Tuning an antibody against a winged helix-turn-helix protein

The target is a winged helix-turn-helix domain-containing protein from an unclassified Sphingorhabdus, and this sequence may be just one domain of it: MNRLERSVTIHEQTVILTAKEFDLTEMFFKNTDRTLSRHYIMQTIWRTTATLATRTLDMHISRVRAKLDLRSENGFRISTVFGYGYRLELRSKP

The starting binder is an antibody Fv, with heavy and light variable domains: VH: QVQLVQSGAEVKKPGASVKVSCKASGYTYTIVEYHWVRQAPGQRPEWMGWILNVGPYTKYSQKFQDRVNLTRDTSASTVFMELINLRFEDTAIYYCIRFDDGSPWGQGTLVTVSS VL: EIVLTQSPLSLPVTLGQPASISCRSSQDDSNGKLKKGLNWFQQRPGQSPRRLIYKASNRTSGVPDRFSGSGSGTDFTLRISRVEAEDIGVYYCMQSPKGPYTFGQGTRLEIK

Predicted structure:
């Protein structure tokens, strides 16, 4: 096991992430059920509010969703709050 | 190389509670669910729930949700399982588990409930 | 909840011979997702369990290649191509895609 690798193990599988992907993921998991504005995420993770950094955020969200299966109704999901930002939720299945 | 080290065996009376600790050895940069499973003598393992080492996320088996509480310390290096209102049928070995590659189980904590 | 039924419950084998253990699920209501969370564990005498197989067919790091898993839908199999003395123990299947997570009854593998 590489102690310096940035990993997430949910859904019983380990996924290795880049530094930005991991920091973004950790931010969401620390802010459960809170809608985080694009501006706040950009300032916190990328330390900027430039428009190009906003596109970078959307791209990273898409990659994190895909890598960690964060779109499902079963378990964790990152939801888009259109016009504002993103929110991590824990969804239960019957 | 990561190992899960659990607290030692406990003997309890019916109606008491027990709190079992589980600490990951070694440094890791990870977000991971810690699961708790028990195994009574001669029985199949039984899943109790999980706690994530980041955020306030827990999930409980419906069977245990009224009697089990999963917590962690502020550093997230140690997770805890508390089971209240103990009964004789709670006598089992309790394991903490990470389901990462290599799926390390803790060494187990025997909890014996006797009068 | 999903019930996993293993067969056989006791499996005496001769060293060097193959062994197969079946795990059948009571439901396939995970829309084909049961395979993605079907695990096999080995519990040697006096030891805690360890995972052999995840996602029905993927070996965990350090598990010998004589262990293999297969199956889909509701029927899954763990196979040991050549049983060795160290393989004695109890084998469990476990499903995780649908809560609560559940285990099979176990199969005790023993040498004839």
């Amino acid at each position: 096991m590489n102690r310096l690798e940035r990993s997430v193990t949910i859904h019983e599988q380990t996924v290795i992430l880049t530094a930005k992907e991991f920091d973004l993921t950790e931010m969401f998991f620390k802010n459960t059920d809170r809608t985080l504005s694009r501006h706040y995420i950009m300032q916190t993770i990328w330390r900027t509010t430039a428009t190009l950094a906003t596109r970078t955020l959307d791209m990273h969200i898409s990659r994190v969703r895909a890598k960690l299966d964060l779109r499902s109704e079963n378990g964790f999901r990152i939801s888009t709050v259109f016009g504002y930002g993103y929110r991590l939720e824990l969804r239960s299945k019957p | 190389q990561v190992q899960l080290v659990q607290s030692g065996a406990e003997v309890k009376k019916p109606g008491a509670s027990v709190k079992v600790s589980c600490k990951a050895s070694g440094y890791t940069y990870t977000i991971v669910e810690y699961h708790w499973v028990r195994q009574a003598p001669g029985q199949r393992p039984e899943w109790m729930g999980w706690i994530l080492n980041v955020g306030p996320y827990t999930k409980y088996s419906q069977k245990f949700q009224d009697r089990v509480n999963l917590t962690r310390d502020t550093s997230a290096s140690t997770v805890f399982m508390e089971l209240i209102n103990l009964r004789f049928e709670d006598t089992a070995i309790y394991y903490c588990i990470r389901f990462d590659d290599g799926s390390p189980w803790g060494q187990g904590t025997l909890v014996t409930v006797s009068s | 909840e999903i019930v996993l039924t293993q067969s056989p419950l006791s499996l005496p084998v001769t060293l060097g011979q193959p062994a197969s253990i079946s795990c059948r699920s009571s439901q396939d209501d995970s829309n084909g997702k049961l395979k993605k969370g079907l695990n096999w564990f080995q519990q040697r005498p006096g030891q805690s369990p360890r995972r052999l197989i995840y996602k029905a067919s993927n070996r965990t790091s350090g598990v010998p290649d004589r262990f293999s898993g297969s199956g889909s839908g509701t029927d899954f199999t763990l196979r040991i191509s050549r049983v060795e003395a160290e393989d004695i123990g109890v084998y469990y299947c476990m499903q995780s895609p649908k809560g609560p997570y559940t285990f099979g009854q176990g199969t005790r593998l023993e040498i004839k």

Numbering runs sequentially along each chain. Every structure and binding effect here is computed; none comes from a measurement.

The site includes a target strand, S7 to T9, a loop carrying E12, and a helix face from F22 to K30, with T32, F76 and L90 nearby. At the start, the binder's CDR-H1 loop pairs with the strand through backbone hydrogen bonds, CDR-H2 lies against target F29 and F76, and CDR-H3 and CDR-L3 meet target E12. Each round mutates the running best, initially this starting design.

Q: What happens to binding when the binder carries light-chain Y101S?

A: Predicted binding stays level. The tyrosine hydrogen-bonds to target E12, while the much shorter serine only grazes it. That bond seems dispensable, perhaps because light-chain S96 also engages the glutamate. The mutation is not kept.

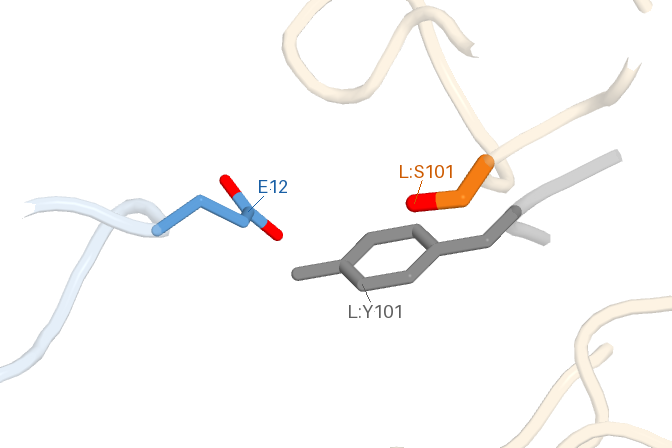
Light-chain Y101S beside target E12, with the old side chain gray, the new one orange and the target's residues blue. The close-ups each come from a single predicted structure, whose polar contacts are dashed; a bond that most other predictions lack is treated as absent in the text.

Q: Does heavy-chain Y29F with V54A raise, lower or preserve binding?

A: It lowers predicted binding, so both are dropped. Without its hydroxyl, heavy-chain residue 29 still meets target F22, but its other packing moves from target R6 to E5 and its backbone bond from S7 to R6. Heavy-chain T30 loses a hydrogen bond to target S7. At heavy-chain 54, valine rests against target F29 and K30, whereas alanine hardly reaches F29. Either the altered strand pairing or the lost packing could be responsible.

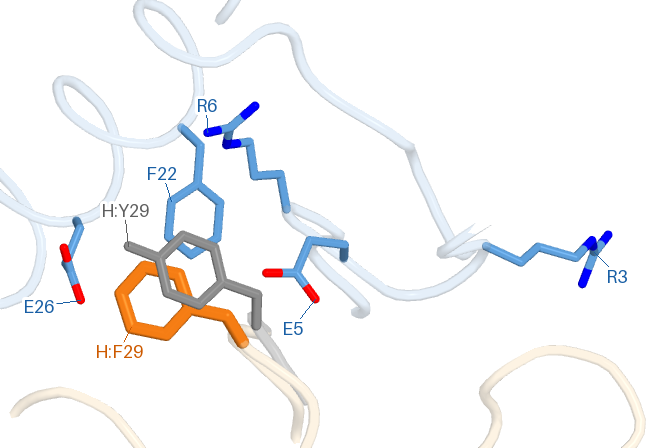
Heavy-chain Y29F among target R3, E5, R6, F22 and E26.

Q: Is heavy-chain I31P with light-chain Y101T likely to harm binding?

A: Yes, it is predicted to be harmful, and neither is kept. Heavy-chain I31 makes backbone bonds with target S7 and T9 and nestles against V8, F22, T25 and E26. Proline, which has no backbone NH to donate, loses the S7 bond and sits against target V8, I10 and F29. The pose shifts, and heavy-chain Y29 and T30 trade strand bonds for helix contacts. Disrupted pairing is a plausible cause, though the light-chain threonine also loses hold of target E12.

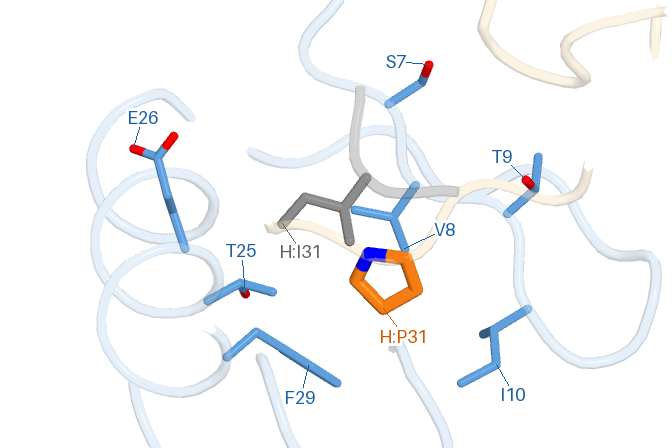
Heavy-chain I31P with target S7 to I10, T25, E26 and F29.

Q: True or false: relative to the running best, heavy-chain T58A would favor binding.

A: False; predicted binding is unaffected, and the running best stands. Neither side chain makes lasting contact with the target. Elsewhere, heavy-chain W50 leaves target F76 and light-chain Y101 loses its bond to target E12, at no apparent cost.

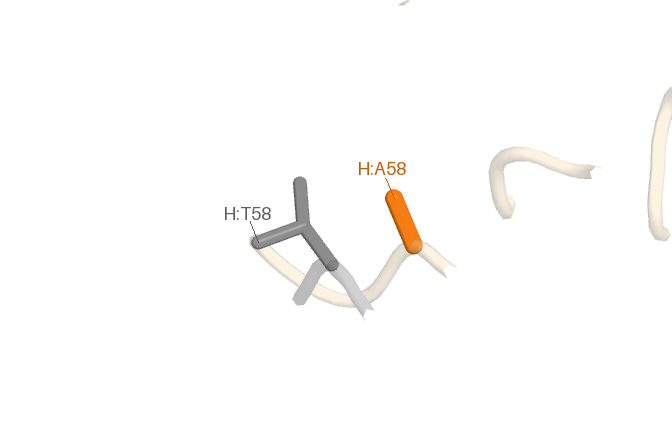
Heavy-chain T58A, with no target residue close enough to draw.

Q: True or false: heavy-chain I31F strengthens binding.

A: False; predicted binding gets weaker, so isoleucine stays. The variant has no reliable placement on the target, leaving no new contacts to interpret. Phenylalanine is hydrophobic too, but its broad, rigid ring may fit poorly between the target's strand and helix.

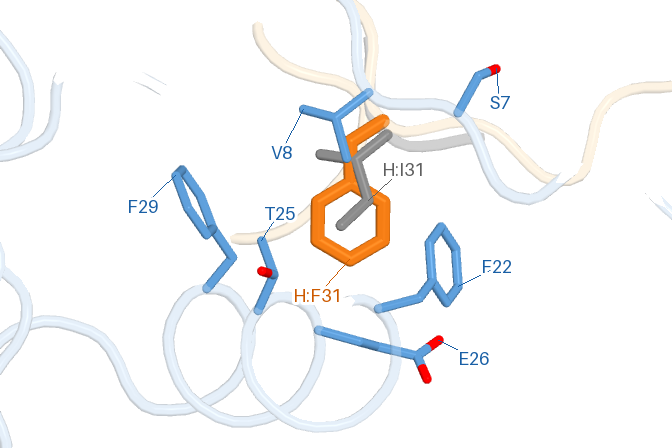
Heavy-chain I31F with target S7, V8, F22, T25, E26 and F29.

Q: What happens to binding with heavy-chain I31Q and E33D?

A: It deteriorates sharply in the prediction, and both are discarded. Again the binding geometry is uncertain. Glutamine puts a polar amide where isoleucine meets target V8 and F22, and aspartate shortens a side chain that lies against target I10. Both could cost nonpolar contact, but this round cannot separate them.

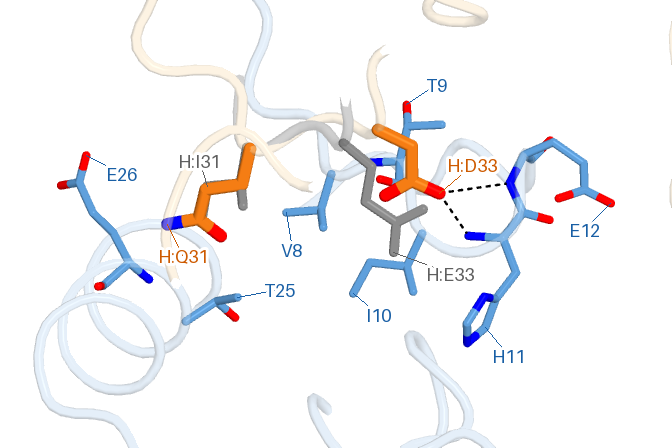
Heavy-chain I31Q and E33D with target V8 to E12, T25 and E26.

Q: Does heavy-chain K59R with light-chain S96R raise, lower or preserve binding?

A: It preserves predicted binding, and neither is adopted. Where the lysine has no regular partner, heavy-chain R59 hydrogen-bonds to target N74 and the R91 backbone. Light-chain R96 replaces a hydrogen bond to target E12 with a salt bridge and leans on H11 and E12. Meanwhile, heavy-chain Y29 loses its backbone bond to target S7. That loss, or the cost of stripping water from charged groups, may cancel the gains.

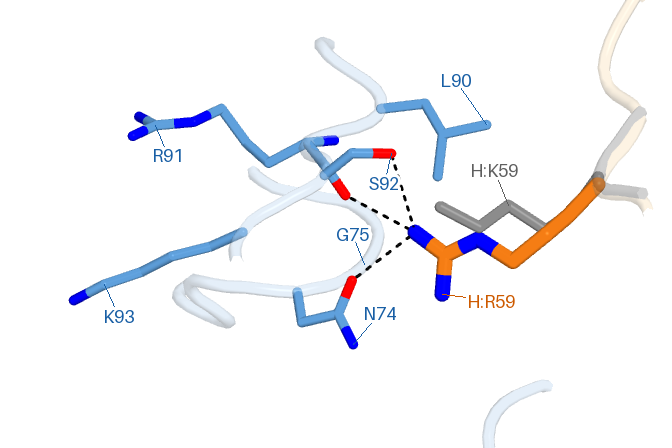
Heavy-chain K59R near target N74, G75 and L90 to K93.

Q: Is heavy-chain T58W likely to harm binding?

A: No, it is predicted to be neutral, and threonine remains. Even tryptophan finds no consistent contact with the target. Together with the alanine result, this suggests that size matters little at a position outside the interface.

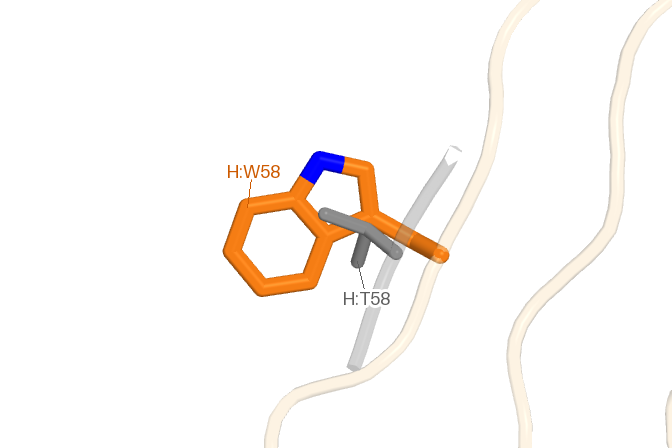
Heavy-chain T58W, with no target residue within drawing range.

Q: True or false: relative to the running best, heavy-chain T30V with F99L would favor binding.

A: True, according to the prediction, and the pair joins the running best. Valine resembles threonine in shape but has no hydroxyl; it gives up the hydrogen bonds to target S7 and only brushes S7 and F22. Leucine rests against target E12 as phenylalanine does, while heavy-chain E33 slips off target I10. These contacts do not explain the gain, and neither mutation can be credited alone.

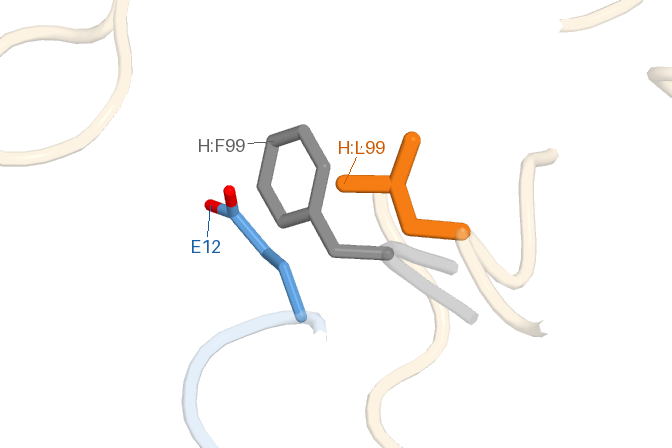
Heavy-chain F99L beside target E12.

Q: True or false: heavy-chain V32Y strengthens binding.

A: False; modelled binding gets weaker, so valine stays. Both side chains lie against target T9, and heavy-chain E33 even regains target I10, so the contacts offer no clear cause. One possibility is that compact, beta-branched valine better suits this strand-pairing stretch.

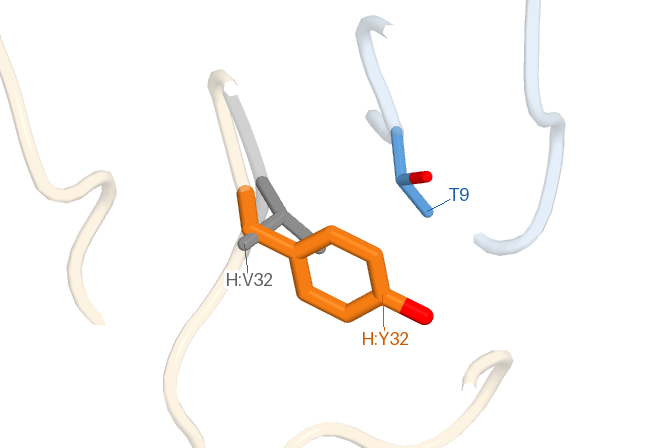
Heavy-chain V32Y beside target T9.

Q: What happens to binding when the binder carries heavy-chain I31W?

A: Predicted binding deteriorates badly, and the mutation is dropped. Isoleucine's fit against the target strand and helix gives way to a complex with no trustworthy arrangement. With phenylalanine also unfavorable, the likely lesson is that this space does not welcome bulky rings.

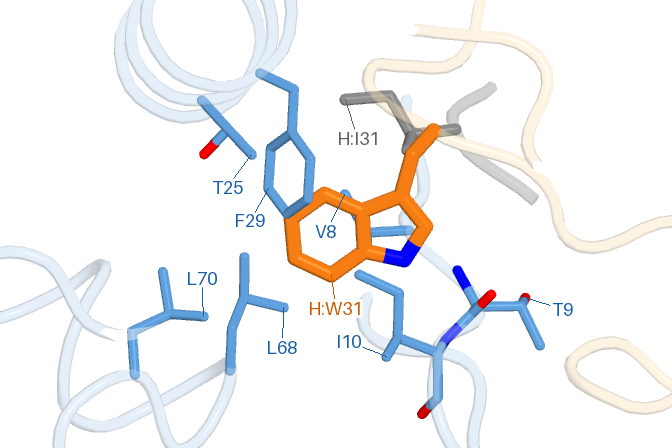
Heavy-chain I31W laid onto the earlier design's pose, with target V8 to I10, T25, F29, L68 and L70.

Q: Does heavy-chain Y29R with Y57I raise, lower or preserve binding?

A: It raises predicted binding, and both carry forward. Arginine's long stem keeps the contact with target F22 while its charged tip forms a salt bridge with D23. Its backbone bond moves from target S7 to R6, whose like charge sits close by. At heavy-chain 57, isoleucine still meets target T32 and F76 but gives up tyrosine's T32 hydrogen bond and its F29 and L90 contacts. Heavy-chain I31 picks up target F29, and heavy-chain V32 leaves target T9. The salt bridge is an appealing explanation, but neither mutation is tested alone.

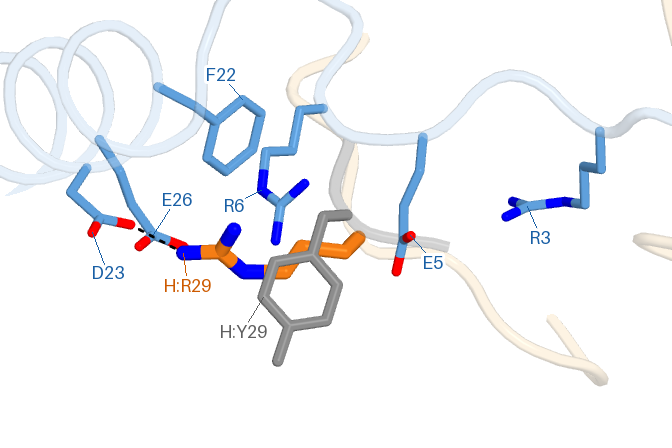
Heavy-chain Y29R among target R3, E5, R6, F22, D23 and E26.

Q: Is heavy-chain E33L likely to harm binding?

A: No, it is predicted to be beneficial, and it enters the running best. Going into this round, the glutamate touches target I10 and hydrogen-bonds to the H11 backbone. Leucine keeps the I10 contact and instead forms a backbone bond with target T9. A nonpolar side chain probably suits I10 better than a carboxylate and helps the strands pair.

Other contacts adjust as well. Heavy-chain W50 reaches target L90, light-chain R51 bonds to the target E12 backbone, and light-chain K55 bonds to target Q13. Heavy-chain V54 and P56 release target F29, K30 and T32.

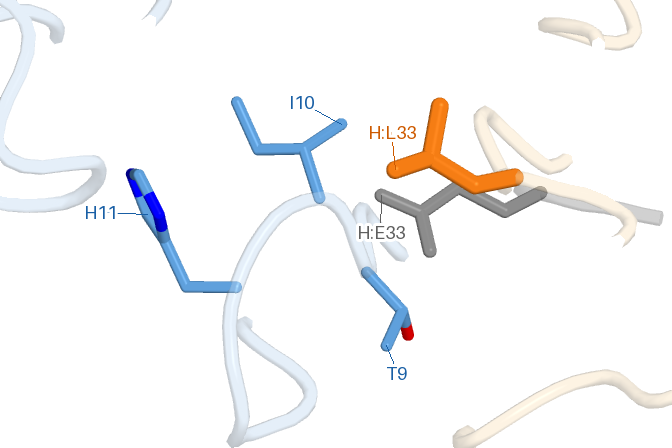
Heavy-chain E33L with target T9, I10 and H11.

Q: True or false: relative to the running best, heavy-chain W50M with I57M would favor binding.

A: False; the pair is predicted to disfavor binding and is not kept. Heavy-chain W50 covers target F76 and L90, and methionine there fails to hold either. Heavy-chain M57 does reach both, leaving target T32, while heavy-chain V54 and P56 recover target K30 and T32. A flexible methionine may be a poor substitute for the broad indole ring, though either mutation could contribute.

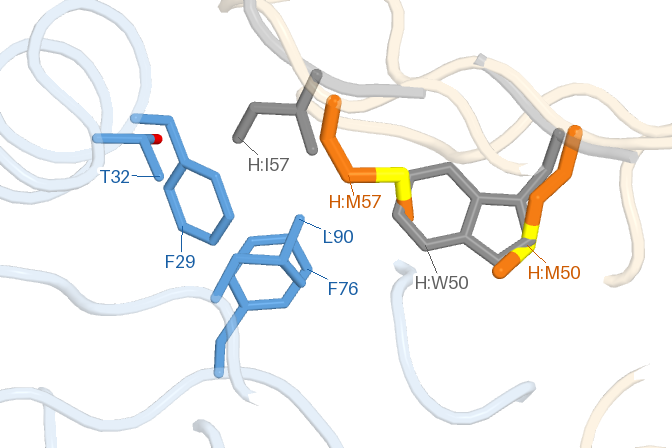
Heavy-chain W50M and I57M with target F29, T32, F76 and L90.

Q: True or false: heavy-chain L52N with L99G strengthens binding.

A: False; computed binding is essentially unchanged, and the running best stands. Asparagine retains leucine's contact with target F29. Heavy-chain L99 only skims target T9 and E12 by now, so glycine, still skimming T9, may have little to lose. Heavy-chain L33 gains target F76 and heavy-chain I57 gains target F29, perhaps offsetting the lost bonds from heavy-chain L33 to target T9 and from light-chain R51 to the target E12 backbone.

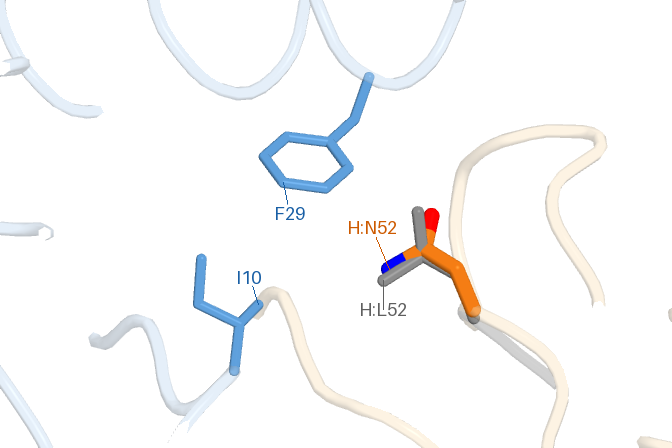
Heavy-chain L52N with target I10 and F29.

The best design overall carries heavy-chain Y29R, T30V, E33L, Y57I and F99L, and is predicted to bind far better than the start, with a confidently modelled interface. Its sequence is: VH: QVQLVQSGAEVKKPGASVKVSCKASGYTRVIVLYHWVRQAPGQRPEWMGWILNVGPITKYSQKFQDRVNLTRDTSASTVFMELINLRFEDTAIYYCIRLDDGSPWGQGTLVTVSS VL: EIVLTQSPLSLPVTLGQPASISCRSSQDDSNGKLKKGLNWFQQRPGQSPRRLIYKASNRTSGVPDRFSGSGSGTDFTLRISRVEAEDIGVYYCMQSPKGPYTFGQGTRLEIK

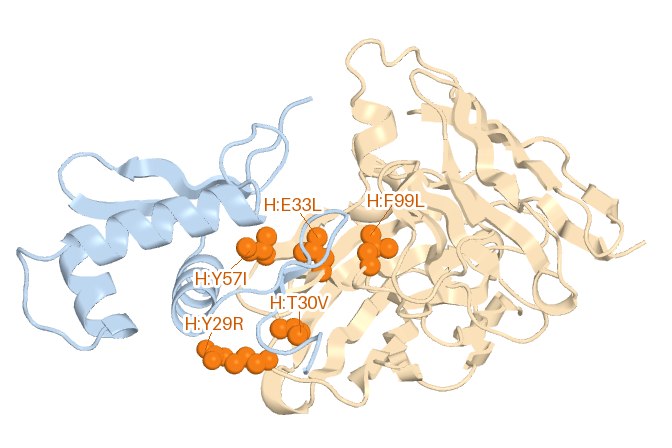
The whole final complex, with the target pale blue, the binder pale orange and side chains that differ from the start as orange spheres.

So what does this target want? The predictions favor a CDR-H1 whose backbone pairs with target R6, S7 and T9. At its center is heavy-chain I31, a medium-sized, branched hydrophobic residue set between target V8 and the helix. They favor leucine over glutamate at heavy-chain 33, beside target I10. The best design also has arginine at heavy-chain 29, lying against target F22 and forming salt bridges with D23 and E26, although its benefit is seen only alongside heavy-chain Y57I. Heavy-chain V30, which ends up against target L4, likewise shares its credit with heavy-chain L99.

Around that core, the favored design covers target F76 and L90 with the large ring of heavy-chain W50, helped at F76 by heavy-chain I57. It meets target E12 with polar and positive groups from light-chain N39, R51 and S96, and target R3 with acidic heavy-chain D101. Heavy-chain 52, 58 and 99 and light-chain 101 show some tolerance, and extra polar contacts alone do not guarantee a predicted gain.

The predictions argue against aromatic rings at heavy-chain 31 and tyrosine at 32. On weaker evidence from paired mutations, they also discourage proline or glutamine at heavy-chain 31 and giving up the tryptophan at heavy-chain 50.